Researcher: The target is GTP pyrophosphokinase from Bacillales: MSESRVLHLEKTLTWMGFEDSIRALDWMKQEMCTDKGFSRHNGSHYYHHLVAVAQDLLDFGVKDQEIITASLLHDSIEDVEGITYLMIKDKFGQRVADMVQRVTKLKGIDYKNPENFIAYLKIILEDMGSCLIKASDRKHNIGTLLDATPEKKMRQALETETCIIPFLKEARNLYPRYAGYFFSVKTTVEPHIWEIKEHYAEVEKLNKIIQELQQRD

The starting minibinder is: NERSRRLVRQHMRVAAKVLIKENPEPTDRETRKIGEDLYEYLDAAAVGFTLEEFVDEFRGSVAQARRDR

Where do they meet?

Modeller: Structures and outcomes here are all computed, not measured. On the binder's first helix, L7 lies against target D98, Q101 and R102, while S4, R6, Q10, H11 and K21 make polar contacts. The second helix covers target loop residue L106, and the binder loop that follows rests on target Y85 and L86.

Researcher: How do Q10->N, V18->F and L42->F together alter the interaction?

Modeller: The predicted interaction is greatly diminished. Binder Q10 normally hydrogen-bonds to target E126, V18 touches target I109, and L42 lies against target L106. The variant has no reliable pose, so contacts cannot tell us which edit is responsible.

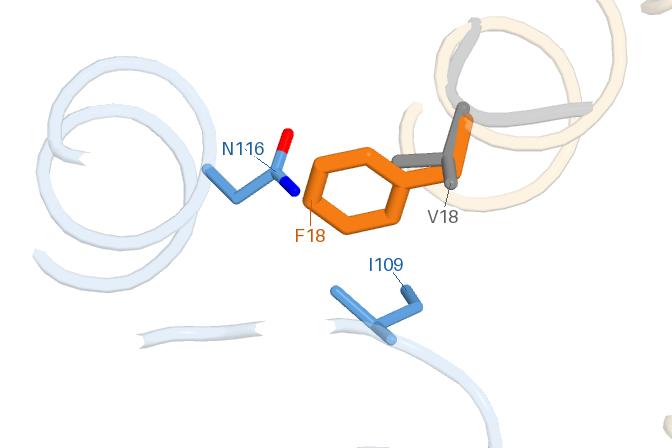
V18->F is laid onto the earlier pose, with the old side chain gray, the new one orange, and target I109 and N116 blue. Only one of the repeated predictions is pictured each time, with dashes for its possible hydrogen bonds; only those that persist from model to model count as bonds in the text.

Researcher: Compare H11->A, Y41->Q and D43->G, made together, with the start. Which binds more tightly?

Modeller: The start, by a large predicted margin. Binder H11, Y41 and D43 hydrogen-bond to the target backbone at Q101, K105 and L86, respectively. With all three replaced, the binder moves elsewhere, its Q41 meeting target I210 and Q214. As a group, the original residues probably help hold it in place.

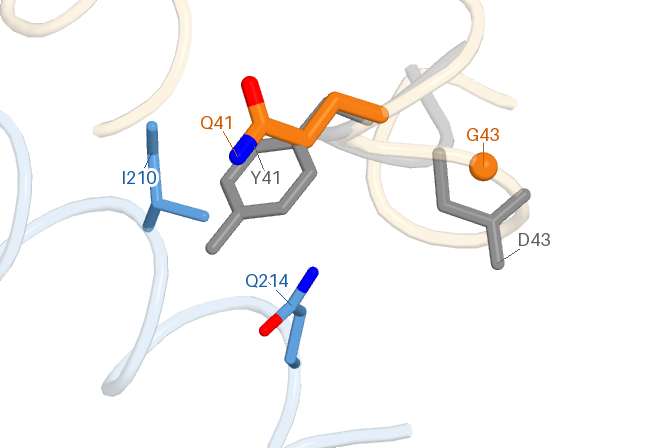
Y41->Q and D43->G appear with target I210 and Q214, the old binder laid onto the new pose.

Researcher: If I introduce S4->N and Q10->K, does binding go down?

Modeller: Yes, predicted binding drops sharply. Binder S4 hydrogen-bonds to target Q94 and D98, and Q10 to target E126, whereas the variant cannot be placed with confidence. Both polar sites may be sensitive to side-chain length, but this trial doesn't separate them.

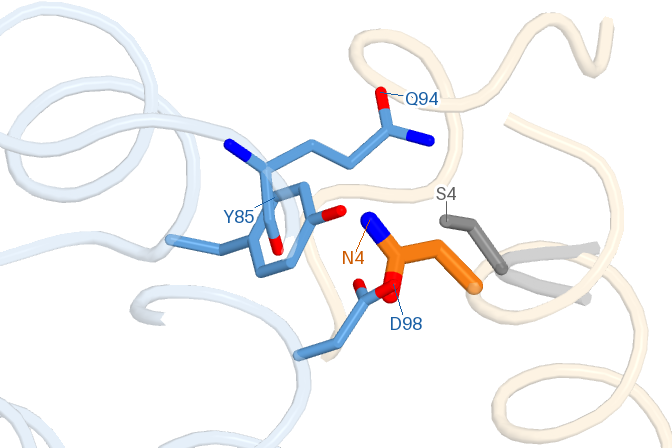
S4->N is laid onto the earlier pose beside target Y85, Q94 and D98.

Researcher: A quick check on A15->Y with V47->L: gain, loss or wash?

Modeller: A predicted loss. Binder A15 only grazes target L106 and I109; tyrosine presses against both and hydrogen-bonds to the target's K107 backbone. Binder position 47 stays against target Y85. However, binder H11 loses its bond to the target's Q101 backbone, so the added bulk may disturb how the helix sits.

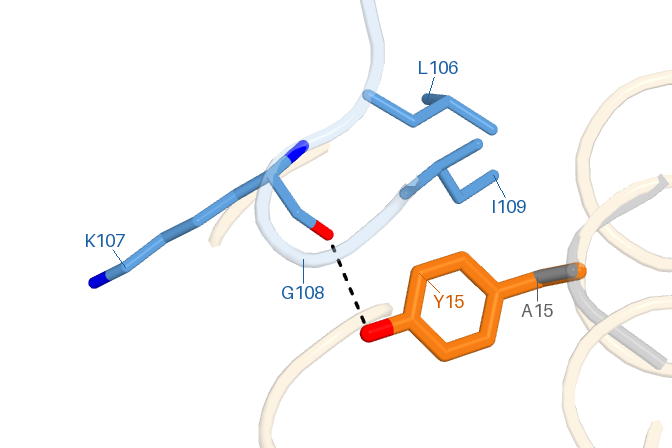
A15->Y is shown with target L106, K107, G108 and I109.

Researcher: Is I34->A predicted to strengthen or weaken binding?

Modeller: It is predicted to strengthen it, making this the best design so far. Neither side chain at this second-helix position keeps contact with the target. Elsewhere, binder R3 gains a bond to the target's E126 backbone and D43 settles against target L86, while binder H11 loses contact with target Q101 and I123. The effect seems indirect, and the contacts don't clearly explain it.

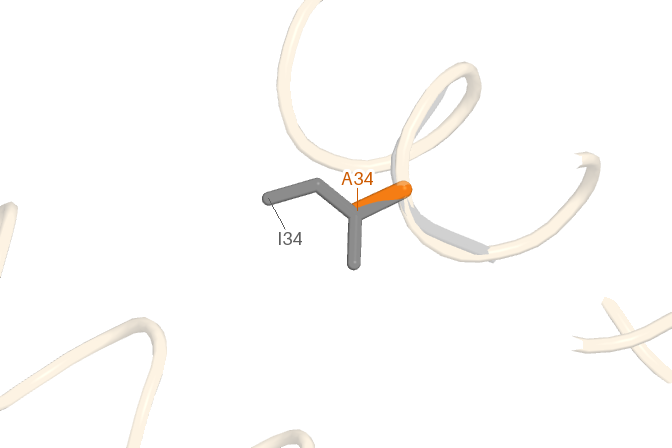
I34->A is shown, with no target residue near enough to draw.

Researcher: With A34 carried forward, is K21->E an improvement?

Modeller: No, a predicted regression. K21, on the binder's first helix, forms a salt bridge with target E115. Glutamate puts like charges together instead, and that repulsion is the likely cost. Binder R3 also loses its bond to the target's E126 backbone.

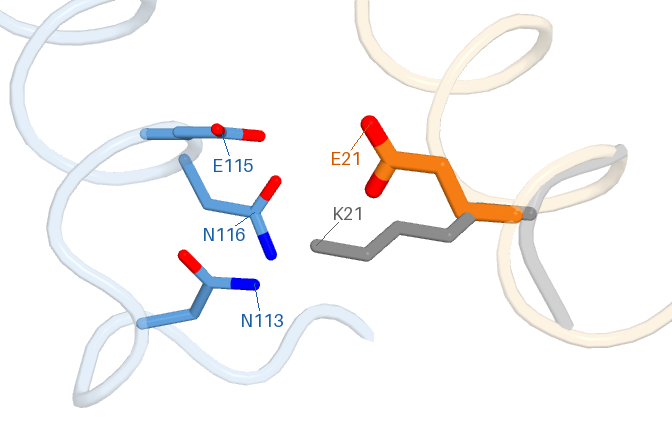
K21->E is shown with target N113, E115 and N116.

Researcher: How do R3->E, E25->D and S61->A alter the interaction?

Modeller: They leave it about the same in the prediction, and are not kept. Binder R3 forms a salt bridge with target D127 but also sits near the positive target R102. E3 engages neither, so losing an attraction and a repulsion may cancel out. Binder positions 25, in a loop, and 61, on the third helix, make no lasting target contact before or after.

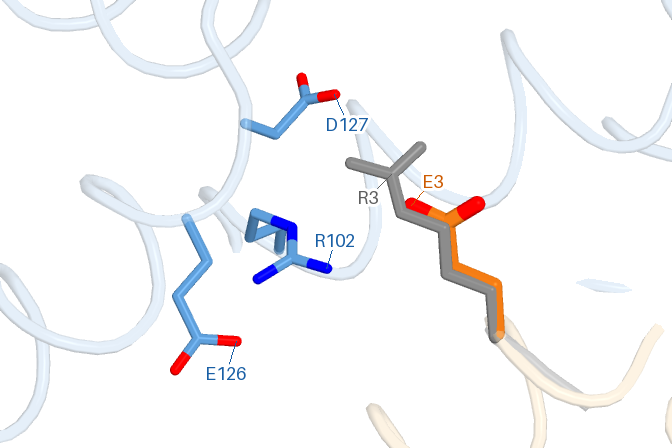
R3->E is shown with target R102, E126 and D127.

Researcher: Which binds more tightly, the variant with L19->F and Y41->L or the best design so far?

Modeller: The variant is predicted to, and both edits carry forward. Binder L41 still touches target L106 and K107, giving up tyrosine's contacts with target T104 and K105. Binder position 19 stays off the interface. Binder H11 regains target Q101 and I123, and V14 meets target A119, although binder L38 and D43 lose some packing. The first helix may sit better, but neither edit can be credited alone.

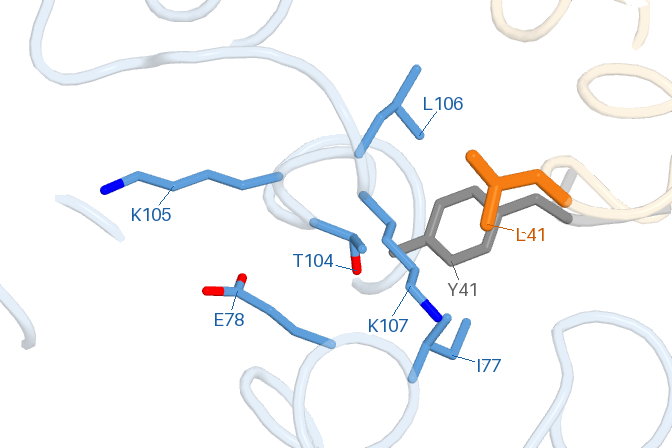
Y41->L is shown with target residues including T104, K105, L106 and K107.

Researcher: If I introduce S4->T, L7->H and L41->F, does binding go down?

Modeller: Yes, modelled binding falls steeply, with no dependable pose. Binder L7 lies along target D98, Q101 and R102, whose side-chain carbons may suit leucine better than polar histidine. Threonine could also upset binder S4's hydrogen bonds, and phenylalanine adds bulk beside target L106, so the cause is unresolved.

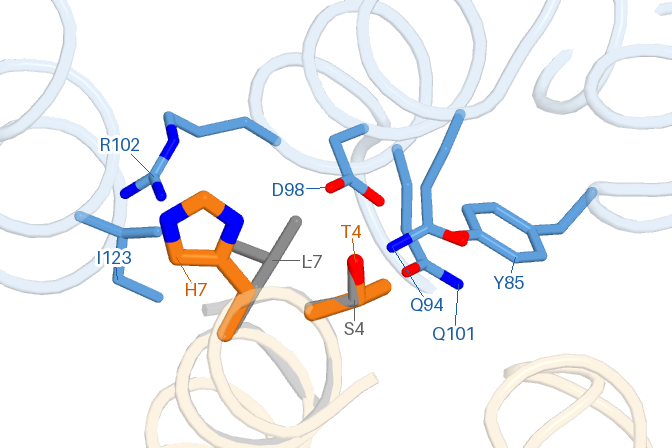
L7->H and S4->T are laid onto the earlier pose near target Q94, D98, Q101 and R102.

Researcher: Q10->N alone: gain, loss or wash?

Modeller: A computed loss. In the best design so far, binder Q10 hydrogen-bonds to target R102 and E126 while resting on I123. Asparagine keeps the E126 and I123 contacts but loses R102. Being one carbon shorter, it probably cannot span both polar partners.

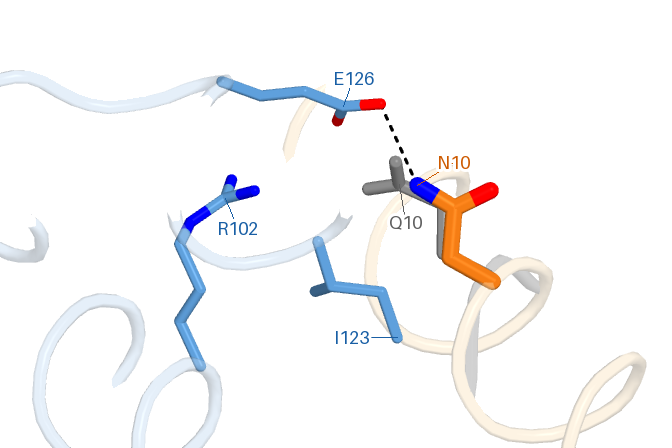
Q10->N is shown with target R102, I123 and E126.

Researcher: Is Q10->W predicted to strengthen or weaken binding?

Modeller: It is predicted to weaken it greatly, leaving no trustworthy pose. Tryptophan is bulky and lacks the amide that links target R102 and E126. Taken with the asparagine and lysine variants, this suggests the position needs both glutamine's reach and its ability to donate and accept hydrogen bonds.

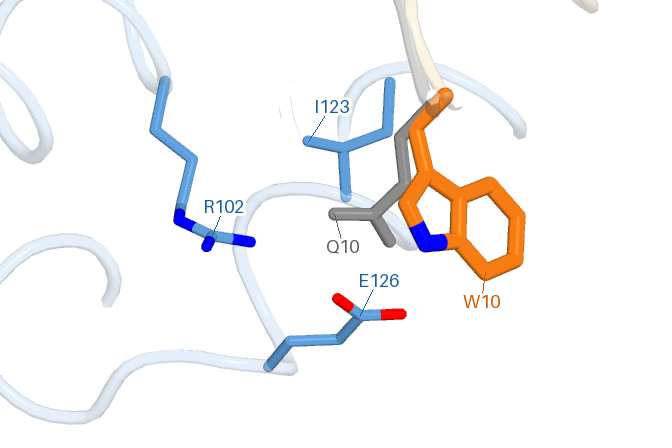
Q10->W is shown with target R102, I123 and E126.

Researcher: Does A15->W with D43->M improve binding?

Modeller: No, it is a large predicted regression. Binder W15 reaches target L106, I109 and Y111, far more surface than alanine covers. Binder M43 touches target T84 and Y85 but lacks aspartate's bond to the L86 backbone. Binder R6 and Q10 also lose their bonds to target E126, and H11 its bond to target Q101. Again, bulk at binder position 15 accompanies lost polar contacts, though neither edit is isolated.

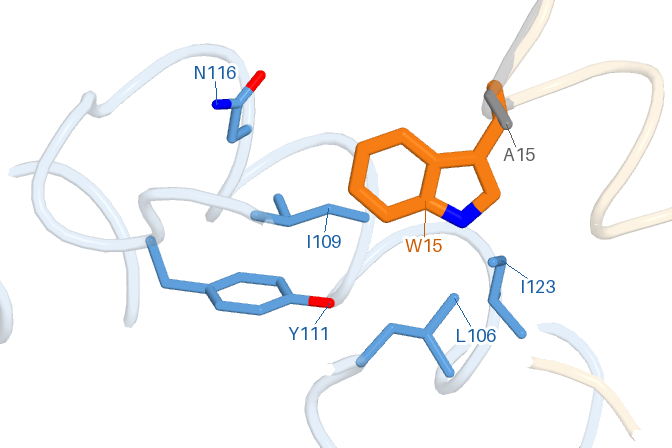
A15->W appears with target L106, I109 and Y111, the old binder laid onto the new pose.

Researcher: How do L41->P, L42->K and D43->I alter the interaction?

Modeller: It is expected to be greatly diminished, and no convincing pose emerges. This binder stretch normally touches target L106, K107 and Y85 and hydrogen-bonds to target Q101 and L86. Lysine would bring charge to a nonpolar contact, and isoleucine's side chain cannot hydrogen-bond, but individual effects are unknown.

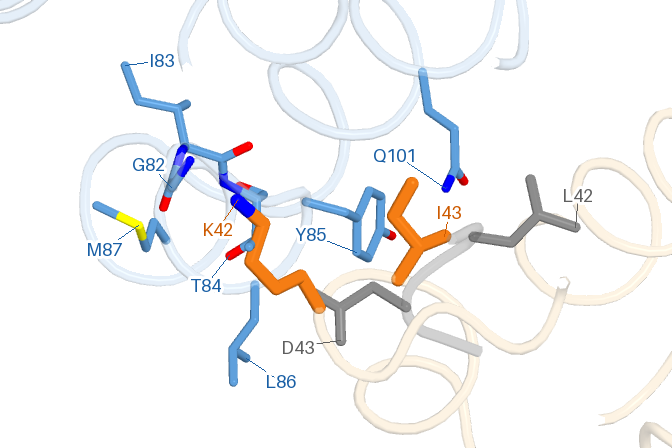
L42->K and D43->I are laid onto the earlier pose near target T84, Y85, L86 and Q101.

Researcher: Compare L41->F plus D43->E with the best design so far. Which binds more tightly?

Modeller: The best design so far, by a wide predicted margin. Binder F41 keeps leucine's partners, and E43 bonds to the target backbone at Y85 and L86. Yet binder L42 comes away from target L106, and A46 from target L86. The larger side chains may displace their neighbours.

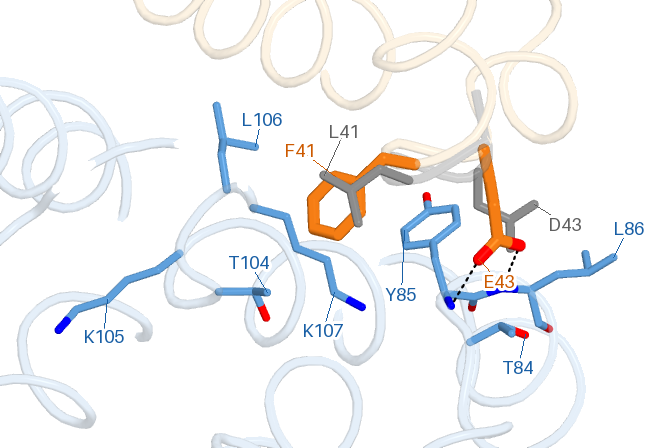
D43->E and L41->F are shown with target T84, Y85, L86, L106 and K107.

Researcher: If I introduce L7->I, K21->R and L41->P, does binding go down?

Modeller: No, predicted binding goes up, and all three are kept. Binder I7 retains leucine's contacts with target D98, Q101 and R102. Binder R21 keeps the salt bridge to target E115 and adds a hydrogen bond to N116, while binder P41 drops out of the interface. Elsewhere, binder S4 gains a bond to target Y85, H11 leaves target L106, and A46 loses its bond to target K89. Arginine's reach may help, but no edit is isolated.

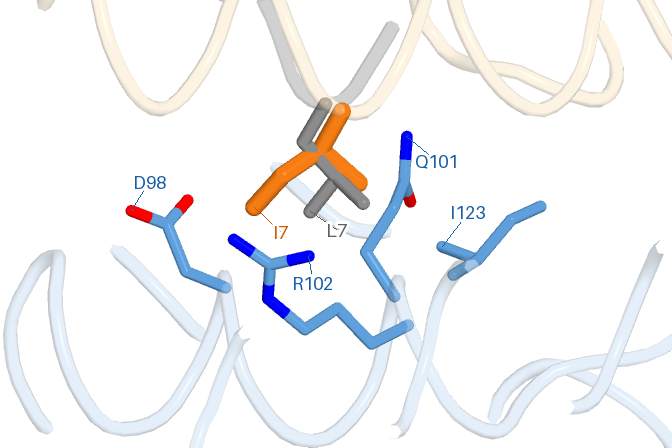
L7->I is shown with target D98, Q101, R102 and I123.

Researcher: Which design is best overall?

Modeller: Relative to the start, it carries L7->I, L19->F, K21->R, I34->A and Y41->P, and is predicted to bind far better: NERSRRIVRQHMRVAAKVFIRENPEPTDRETRKAGEDLYEPLDAAAVGFTLEEFVDEFRGSVAQARRDR

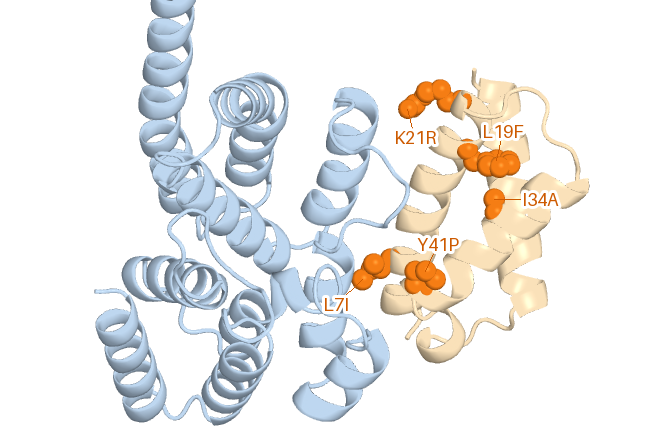
The final complex shows the target in pale blue and the binder in pale orange, with side chains that differ from the start as orange spheres.

Researcher: What does this target want from a binder?

Modeller: On the binder's first helix, the predictions favor glutamine at 10, spanning target R102 and E126, and a positive charge at 21, facing target E115. Single edits support both. With less direct evidence, they favor serine at 4, a branched nonpolar residue at 7, arginine at 6 for target E126, and histidine at 11 for the target's Q101 backbone.

Further along, they favor binder L42 against target L106, with binder D43, A46 and V47 around target Y85 and L86. Binder position 41 need not touch the target, and alanine is preferred to isoleucine at 34.

They disfavor a negative charge at binder position 21 and a shorter or bulkier residue at 10. Large aromatics at 15 and replacements for D43 also look risky, though they appear only alongside other edits. Extra local contact is no predicted advantage when the surrounding contacts give way.